The site on this winged helix family transcriptional regulator from Clostridia posed a mixed chemical problem: a nanobody had to cover hydrophobic side chains on helices and loops while accommodating the lysines and backbone carbonyls among them. All structures and outcomes here were computed, and none was verified by measurement.

Target sequence: MRLYVYKLVTTFLYNGVKEVNIVAENKVELGGVLVDFSARRVFVGGEEIRLMPQEFNLLMVLIKYHDCALSREKLLQLAWGYTYAGDTRTVDVHIQKLRQKLGLEKTIQTVFKLGYRLNADI

Starting nanobody: EVQLVESGGGLVQPGGSLRLSCAASGVTEEIVITGWFRQAPGKGREFVATHQTIFGFERTNYADSVKGRFTISRDNAGNSVYLQMNSLRAEDTAVYYCLFELLGRDSEELFKDYWGQGTQVTVSS

Numbering is sequential along each chain. Each mutant was built on and compared with the reference, the best nanobody so far.

## Mutant 1: position 55

The edit p.Phe55Leu replaced a CDR2 ring lying against target Phe37, Met60, Ile63 and Lys64. The mutant was predicted to perform on par with the reference and was not kept. Leucine reached the same four residues, suggesting that aromaticity was dispensable here.

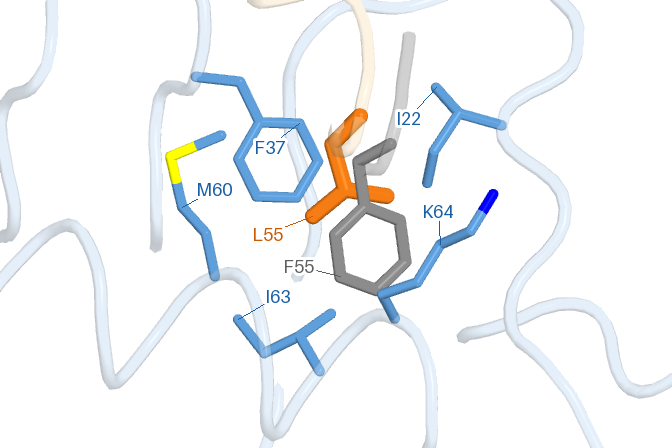
The p.Phe55Leu edit, old side chain gray and new orange, with target Ile22, Phe37, Met60, Ile63 and Lys64 in blue. Each close-up shows one of several predicted models, with close polar atoms joined by dashes; a bond that most other predictions lack is treated as absent in the text.

## Mutant 2: position 104

In CDR3, p.Gly104Ser changed a residue without lasting target contact. By the model's reckoning, this was a stronger binder, and it became the reference. Serine found no steady partner either, but neighbouring Arg105 gained a hydrogen bond to the target's His66 backbone. Replacing flexible glycine may have steadied the loop.

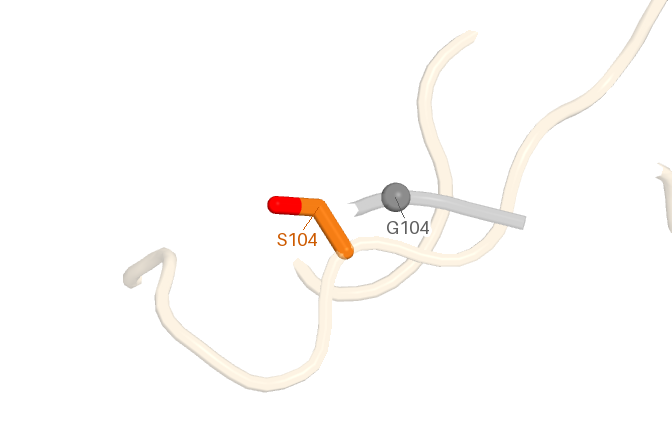
The p.Gly104Ser edit, with no target residue near enough to draw.

## Mutant 3: positions 57 and 103

Before p.Phe57Tyr/p.Leu103Phe, CDR2's Phe57 touched target Asn26, Phe37 and Ser38, and CDR3's Leu103 touched target Tyr65. The predicted grip tightened, and both edits were carried forward. Tyr57 met target Arg40 and Met60, while Phe103 spanned target Tyr65 and Cys68. That broader coverage may have helped, though neither edit was tested alone.

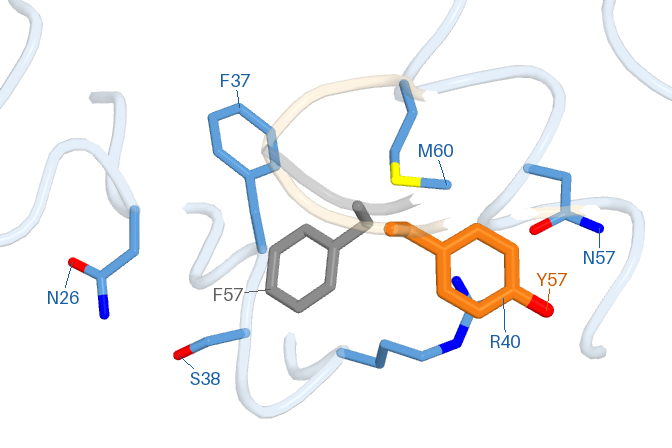
The p.Phe57Tyr edit with target Asn26, Phe37, Ser38, Arg40 and Met60.

## Mutant 4: positions 54 and 55

The CDR2 pair p.Ile54Tyr/p.Phe55Asn replaced two residues sharing target Met60 and Lys64. The mutant was predicted to perform worse than the reference. Tyr54 touched target Met60, Val61 and Leu78 and bonded to the Leu78 backbone, but Asn55 only grazed target Phe37. Lost hydrophobic cover probably outweighed the new bond.

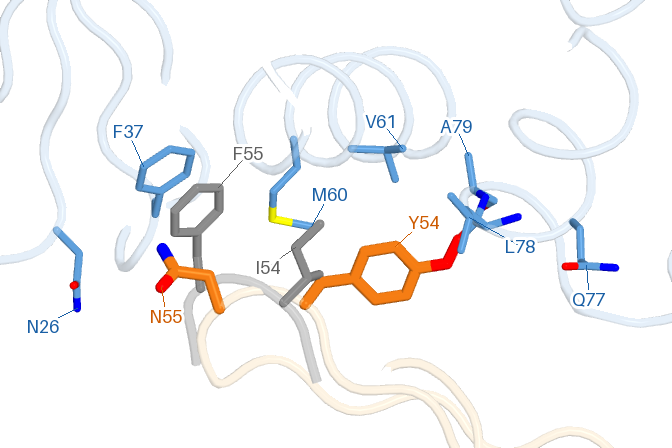
The p.Ile54Tyr/p.Phe55Asn edits with target Phe37, Met60, Val61 and Leu78.

## Mutant 5: positions 57 and 111

With p.Tyr57Ser/p.Phe111Asn, one ring left target Arg40 and Met60, and another, in CDR3, left target Tyr65, Leu70, Lys74 and Leu78. The model rated this a far weaker binder. Ser57 held no steady contact, and Asn111 retained only target Lys74. Small polar groups apparently could not replace the rings' packing.

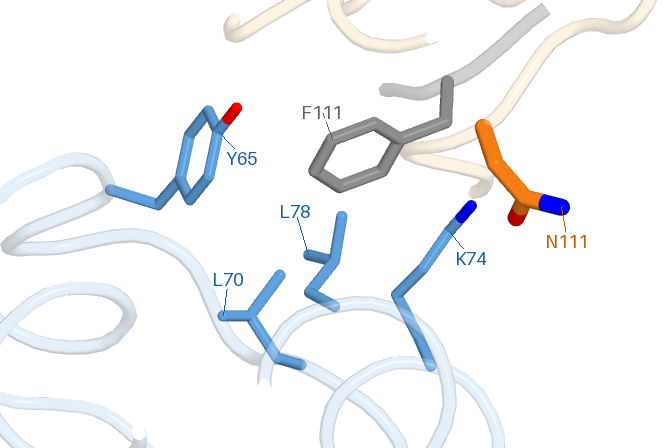
The p.Phe111Asn edit with target Tyr65, Leu70, Lys74 and Leu78.

## Mutant 6: positions 54 and 55

The edits p.Ile54Lys/p.Phe55Gly revisited the pair covering target Phe37, Met60, Ile63 and Lys64. The computed grip loosened. Lys54 lay against target Ala79, Gly55 scarcely reached the surface, and hydrogen bonds to the target's Leu78 and Ala79 backbone disappeared. A charge and a missing side chain likely suited this greasy patch poorly.

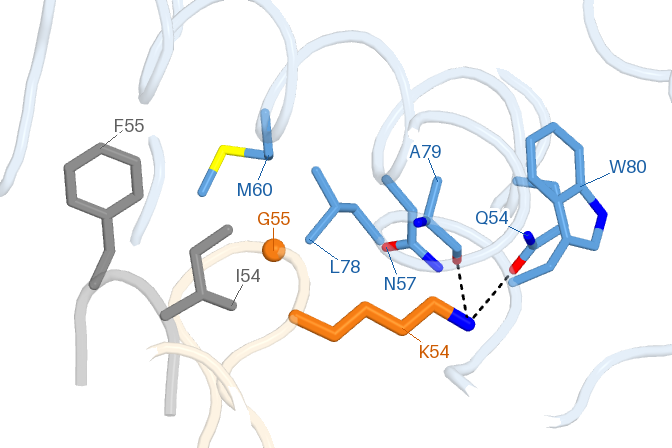
The p.Ile54Lys/p.Phe55Gly edits, old binder overlaid on the new pose, with target Met60, Leu78 and Ala79.

## Mutant 7: position 103

The edit p.Phe103Tyr added a hydroxyl to the ring spanning target Tyr65 and Cys68. Predicted performance fell below the reference. Tyrosine kept only target Tyr65, perhaps because its hydroxyl was hard to bury without a hydrogen-bond partner.

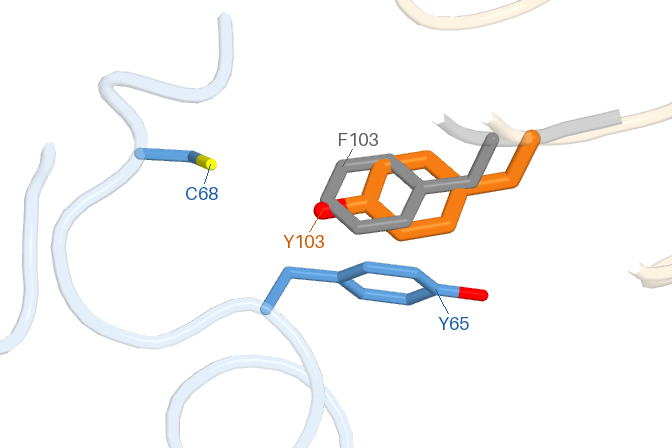
The p.Phe103Tyr edit with target Tyr65 and Cys68.

## Mutant 8: position 59

In CDR2, p.Arg59Lys replaced a hydrogen-bond donor to the target's Ala79 backbone. The model judged the mutant as good a binder as the reference, which stayed. Lysine merely brushed target Ala79, Trp80 and Gly81, so the bond seemed to contribute little.

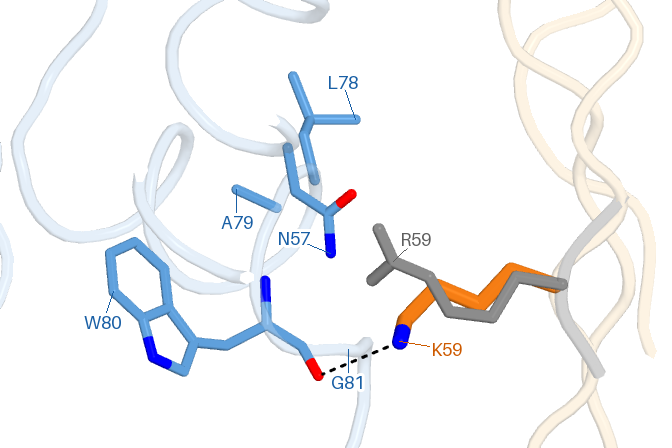
The p.Arg59Lys edit with target Ala79, Trp80 and Gly81.

## Mutant 9: positions 59 and 105

The pair p.Arg59Leu/p.Arg105Leu removed two donors to the target backbone, the first at Ala79 and the second at Lys64 and His66. The modelled grip was looser than before. Both leucines made only glancing contact. Since Lys59 had shed its bond harmlessly, losing Arg105 was a plausible but unproven cause.

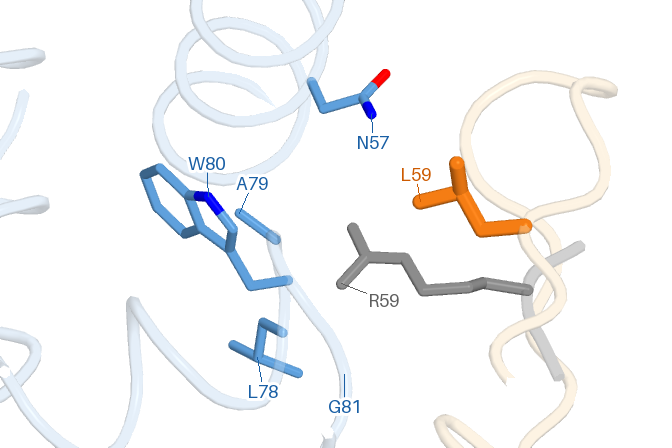
The p.Arg59Leu edit with target Asn57, Leu78 and Ala79.

## Mutant 10: positions 32 and 101

Before p.Val32Ala/p.Glu101Leu, CDR1's Val32 rested on target Tyr65, and CDR3's Glu101 formed a salt bridge with target Lys74. The mutant was predicted to outperform the reference and replaced it. Ala32 barely met the target, and Leu101 skimmed target Lys74, Gln77, Leu78 and Tyr82. These contacts did not explain the gain; possibly stripping water from the glutamate had cost more than its salt bridge repaid.

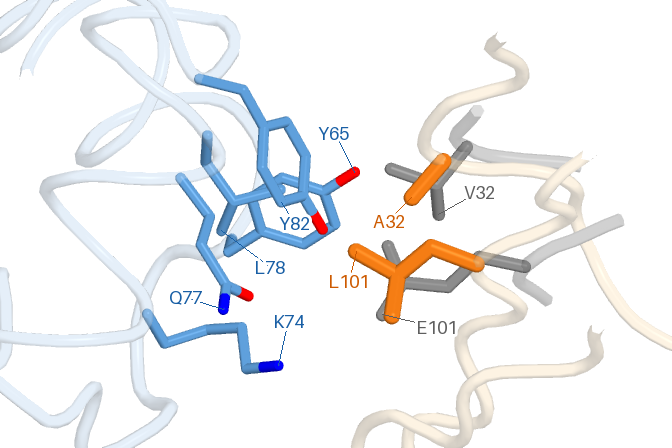
The p.Val32Ala/p.Glu101Leu edits with target Tyr65, Lys74, Gln77, Leu78 and Tyr82.

## Mutant 11: positions 59 and 99

The edits p.Arg59Glu/p.Leu99Tyr replaced an arginine bonded to the target's Leu78 and Ala79 backbone and a CDR3 leucine against target Tyr82. Computed binding matched the reference, and neither was kept. Glu59 lost those bonds, while Tyr99 made one to target Gln77. The effects may have been small or have cancelled.

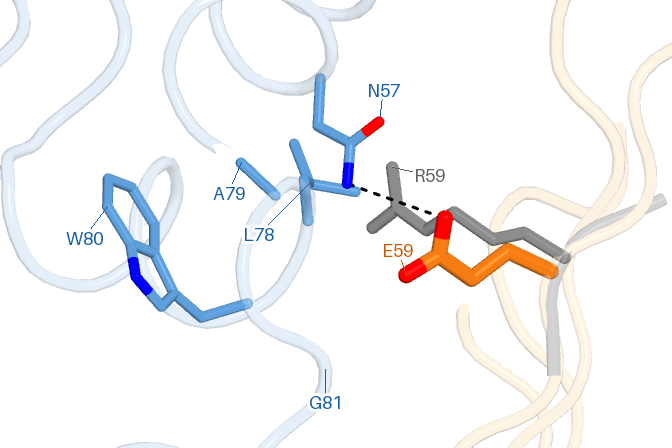
The p.Arg59Glu edit with target Asn57, Leu78 and Ala79.

## Mutant 12: positions 55 and 113

Before p.Phe55Ile/p.Asp113Lys, Phe55 covered target Phe37, Ile63 and Lys64, and CDR3's Asp113 grazed target Lys74. The predicted grip slackened. Ile55 kept those partners and Lys113 hydrogen-bonded to target Tyr82, but the nanobody shifted, losing contacts that included Arg105's bond to target His66. Isoleucine's branching or repulsion from target Lys74 could have been responsible.

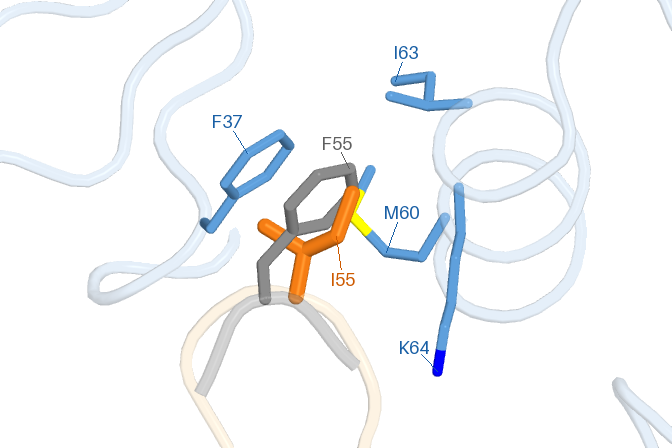
The p.Phe55Ile edit with target Phe37, Met60, Ile63 and Lys64.

## Mutant 13: position 99

The edit p.Leu99Phe enlarged a side chain touching target Tyr82. The mutant performed level with the reference in the prediction and was set aside. Phenylalanine met the same tyrosine, apparently offering nothing beyond leucine.

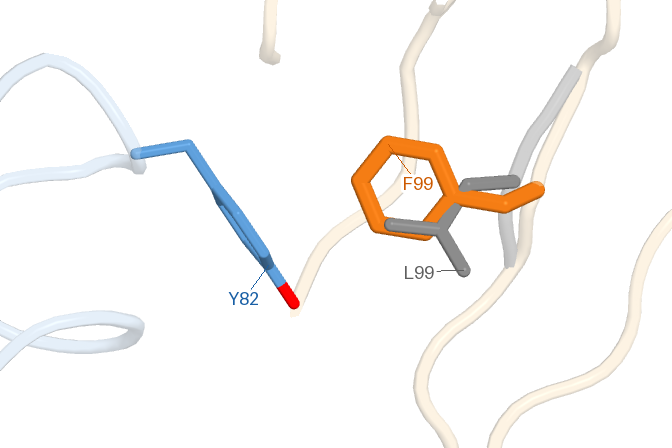
The p.Leu99Phe edit with target Tyr82.

## Mutant 14: positions 30 and 32

In CDR1, p.Glu30Asp/p.Ala32Val shortened the acid paired with target Lys64 and restored valine where alanine brushed target Tyr65 and Leu78. The model found an equally good binder, so the reference stood. Asp30 preserved the salt bridge, and Val32 regained target Tyr65. This tolerance hinted, without proof, that Leu101 had driven the earlier gain.

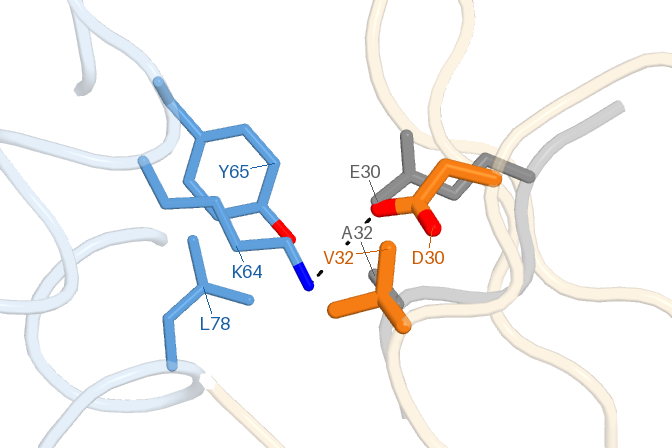
The p.Glu30Asp/p.Ala32Val edits with target Lys64, Tyr65 and Leu78.

## Mutant 15: positions 30 and 103

The pair p.Glu30Gly/p.Phe103Pro removed the acid facing target Lys64 and the ring on target Tyr65 and Cys68. The expected grip was looser. The pose moved, bringing both new residues near target Leu13, and Arg105 lost its hold. The missing salt bridge, the missing ring or proline's rigidity might each have contributed.

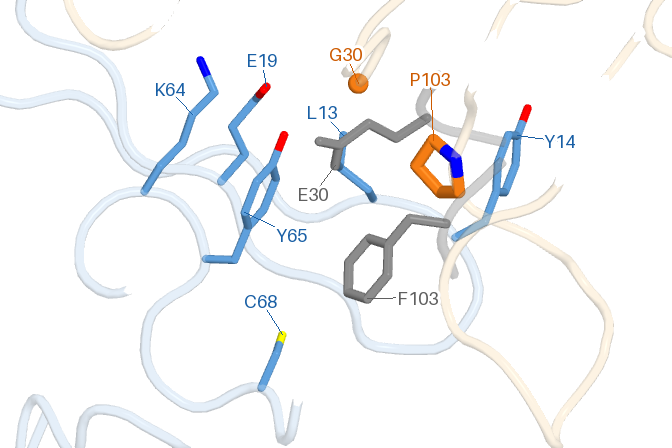
The p.Glu30Gly/p.Phe103Pro edits with target Leu13, Glu19, Lys64, Tyr65 and Cys68.

## Mutant 16: positions 54 and 103

The edits p.Ile54Val/p.Phe103Leu trimmed one residue on target Met60 and Lys64 and another on target Tyr65 and Cys68. The mutant was predicted to fare worse than the reference. Val54 kept both partners, whereas Leu103 had no stable contact and Arg105 released target His66 and Cys68, making CDR3 the likelier source of the loss.

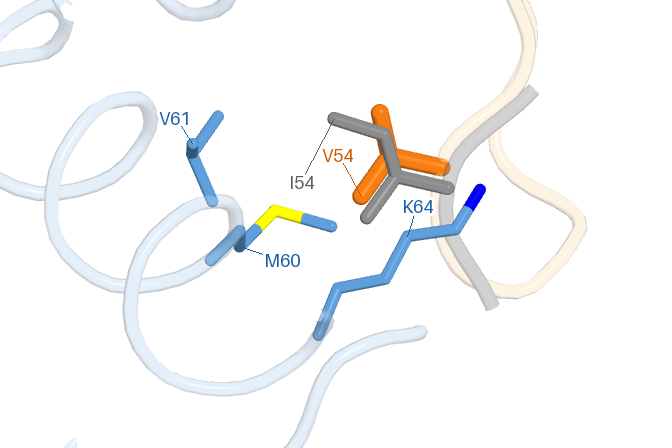
The p.Ile54Val edit with target Met60, Val61 and Lys64.

## Mutant 17: positions 103 and 110

In CDR3, p.Phe103Leu/p.Leu110Val changed two residues touching target Cys68. By the model's reckoning, this was a weaker binder. Val110 reached target Cys68 and Leu70, but Leu103 and Arg105 disengaged again, suggesting that Phe103 helped hold the arginine in place.

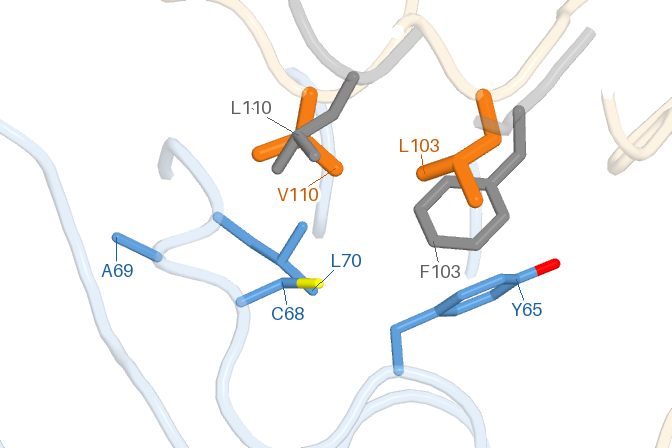
The p.Phe103Leu/p.Leu110Val edits with target Tyr65, Cys68 and Leu70.

## What the predictions favoured

The best design was mutant 10, carrying p.Val32Ala/p.Phe57Tyr/p.Glu101Leu/p.Leu103Phe/p.Gly104Ser. It was predicted to perform far better than the start, with a confidently modelled interface.

Final nanobody: EVQLVESGGGLVQPGGSLRLSCAASGVTEEIAITGWFRQAPGKGREFVATHQTIFGYERTNYADSVKGRFTISRDNAGNSVYLQMNSLRAEDTAVYYCLFLLFSRDSEELFKDYWGQGTQVTVSS

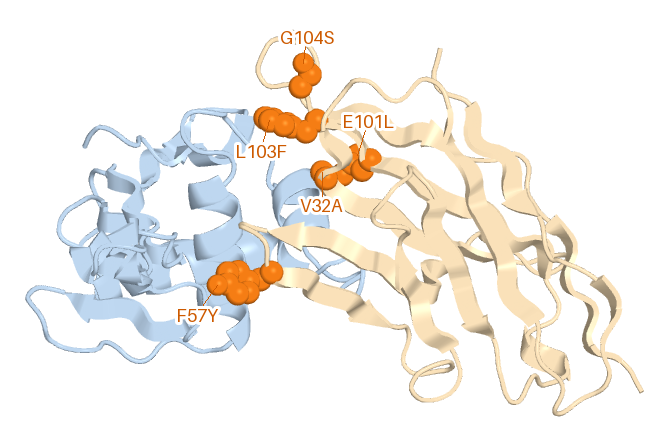
The final complex, target pale blue and binder pale orange, with side chains that differ from the start as orange spheres.

The predictions favoured hydrophobic cover from two loops. In CDR2, Ile54 and phenylalanine or leucine at 55 covered the patch around target Phe37, Met60 and Ile63, beside a ring at binder position 57. In CDR3, Phe103 spanned target Tyr65 and Cys68, and Phe111 covered target Tyr65, Leu70, Lys74 and Leu78. The favoured supporting residues on the binder were Ser104, Arg105 bonded to the target backbone, an acid at 30 facing target Lys64, and probably leucine rather than glutamate at 101.

Binder positions 32, 59 and 99 tolerated some variety. The edits to avoid, mostly judged from paired changes, were small or polar replacements for the hydrophobic anchors, the loss of Arg105, and tyrosine, leucine or proline in place of Phe103.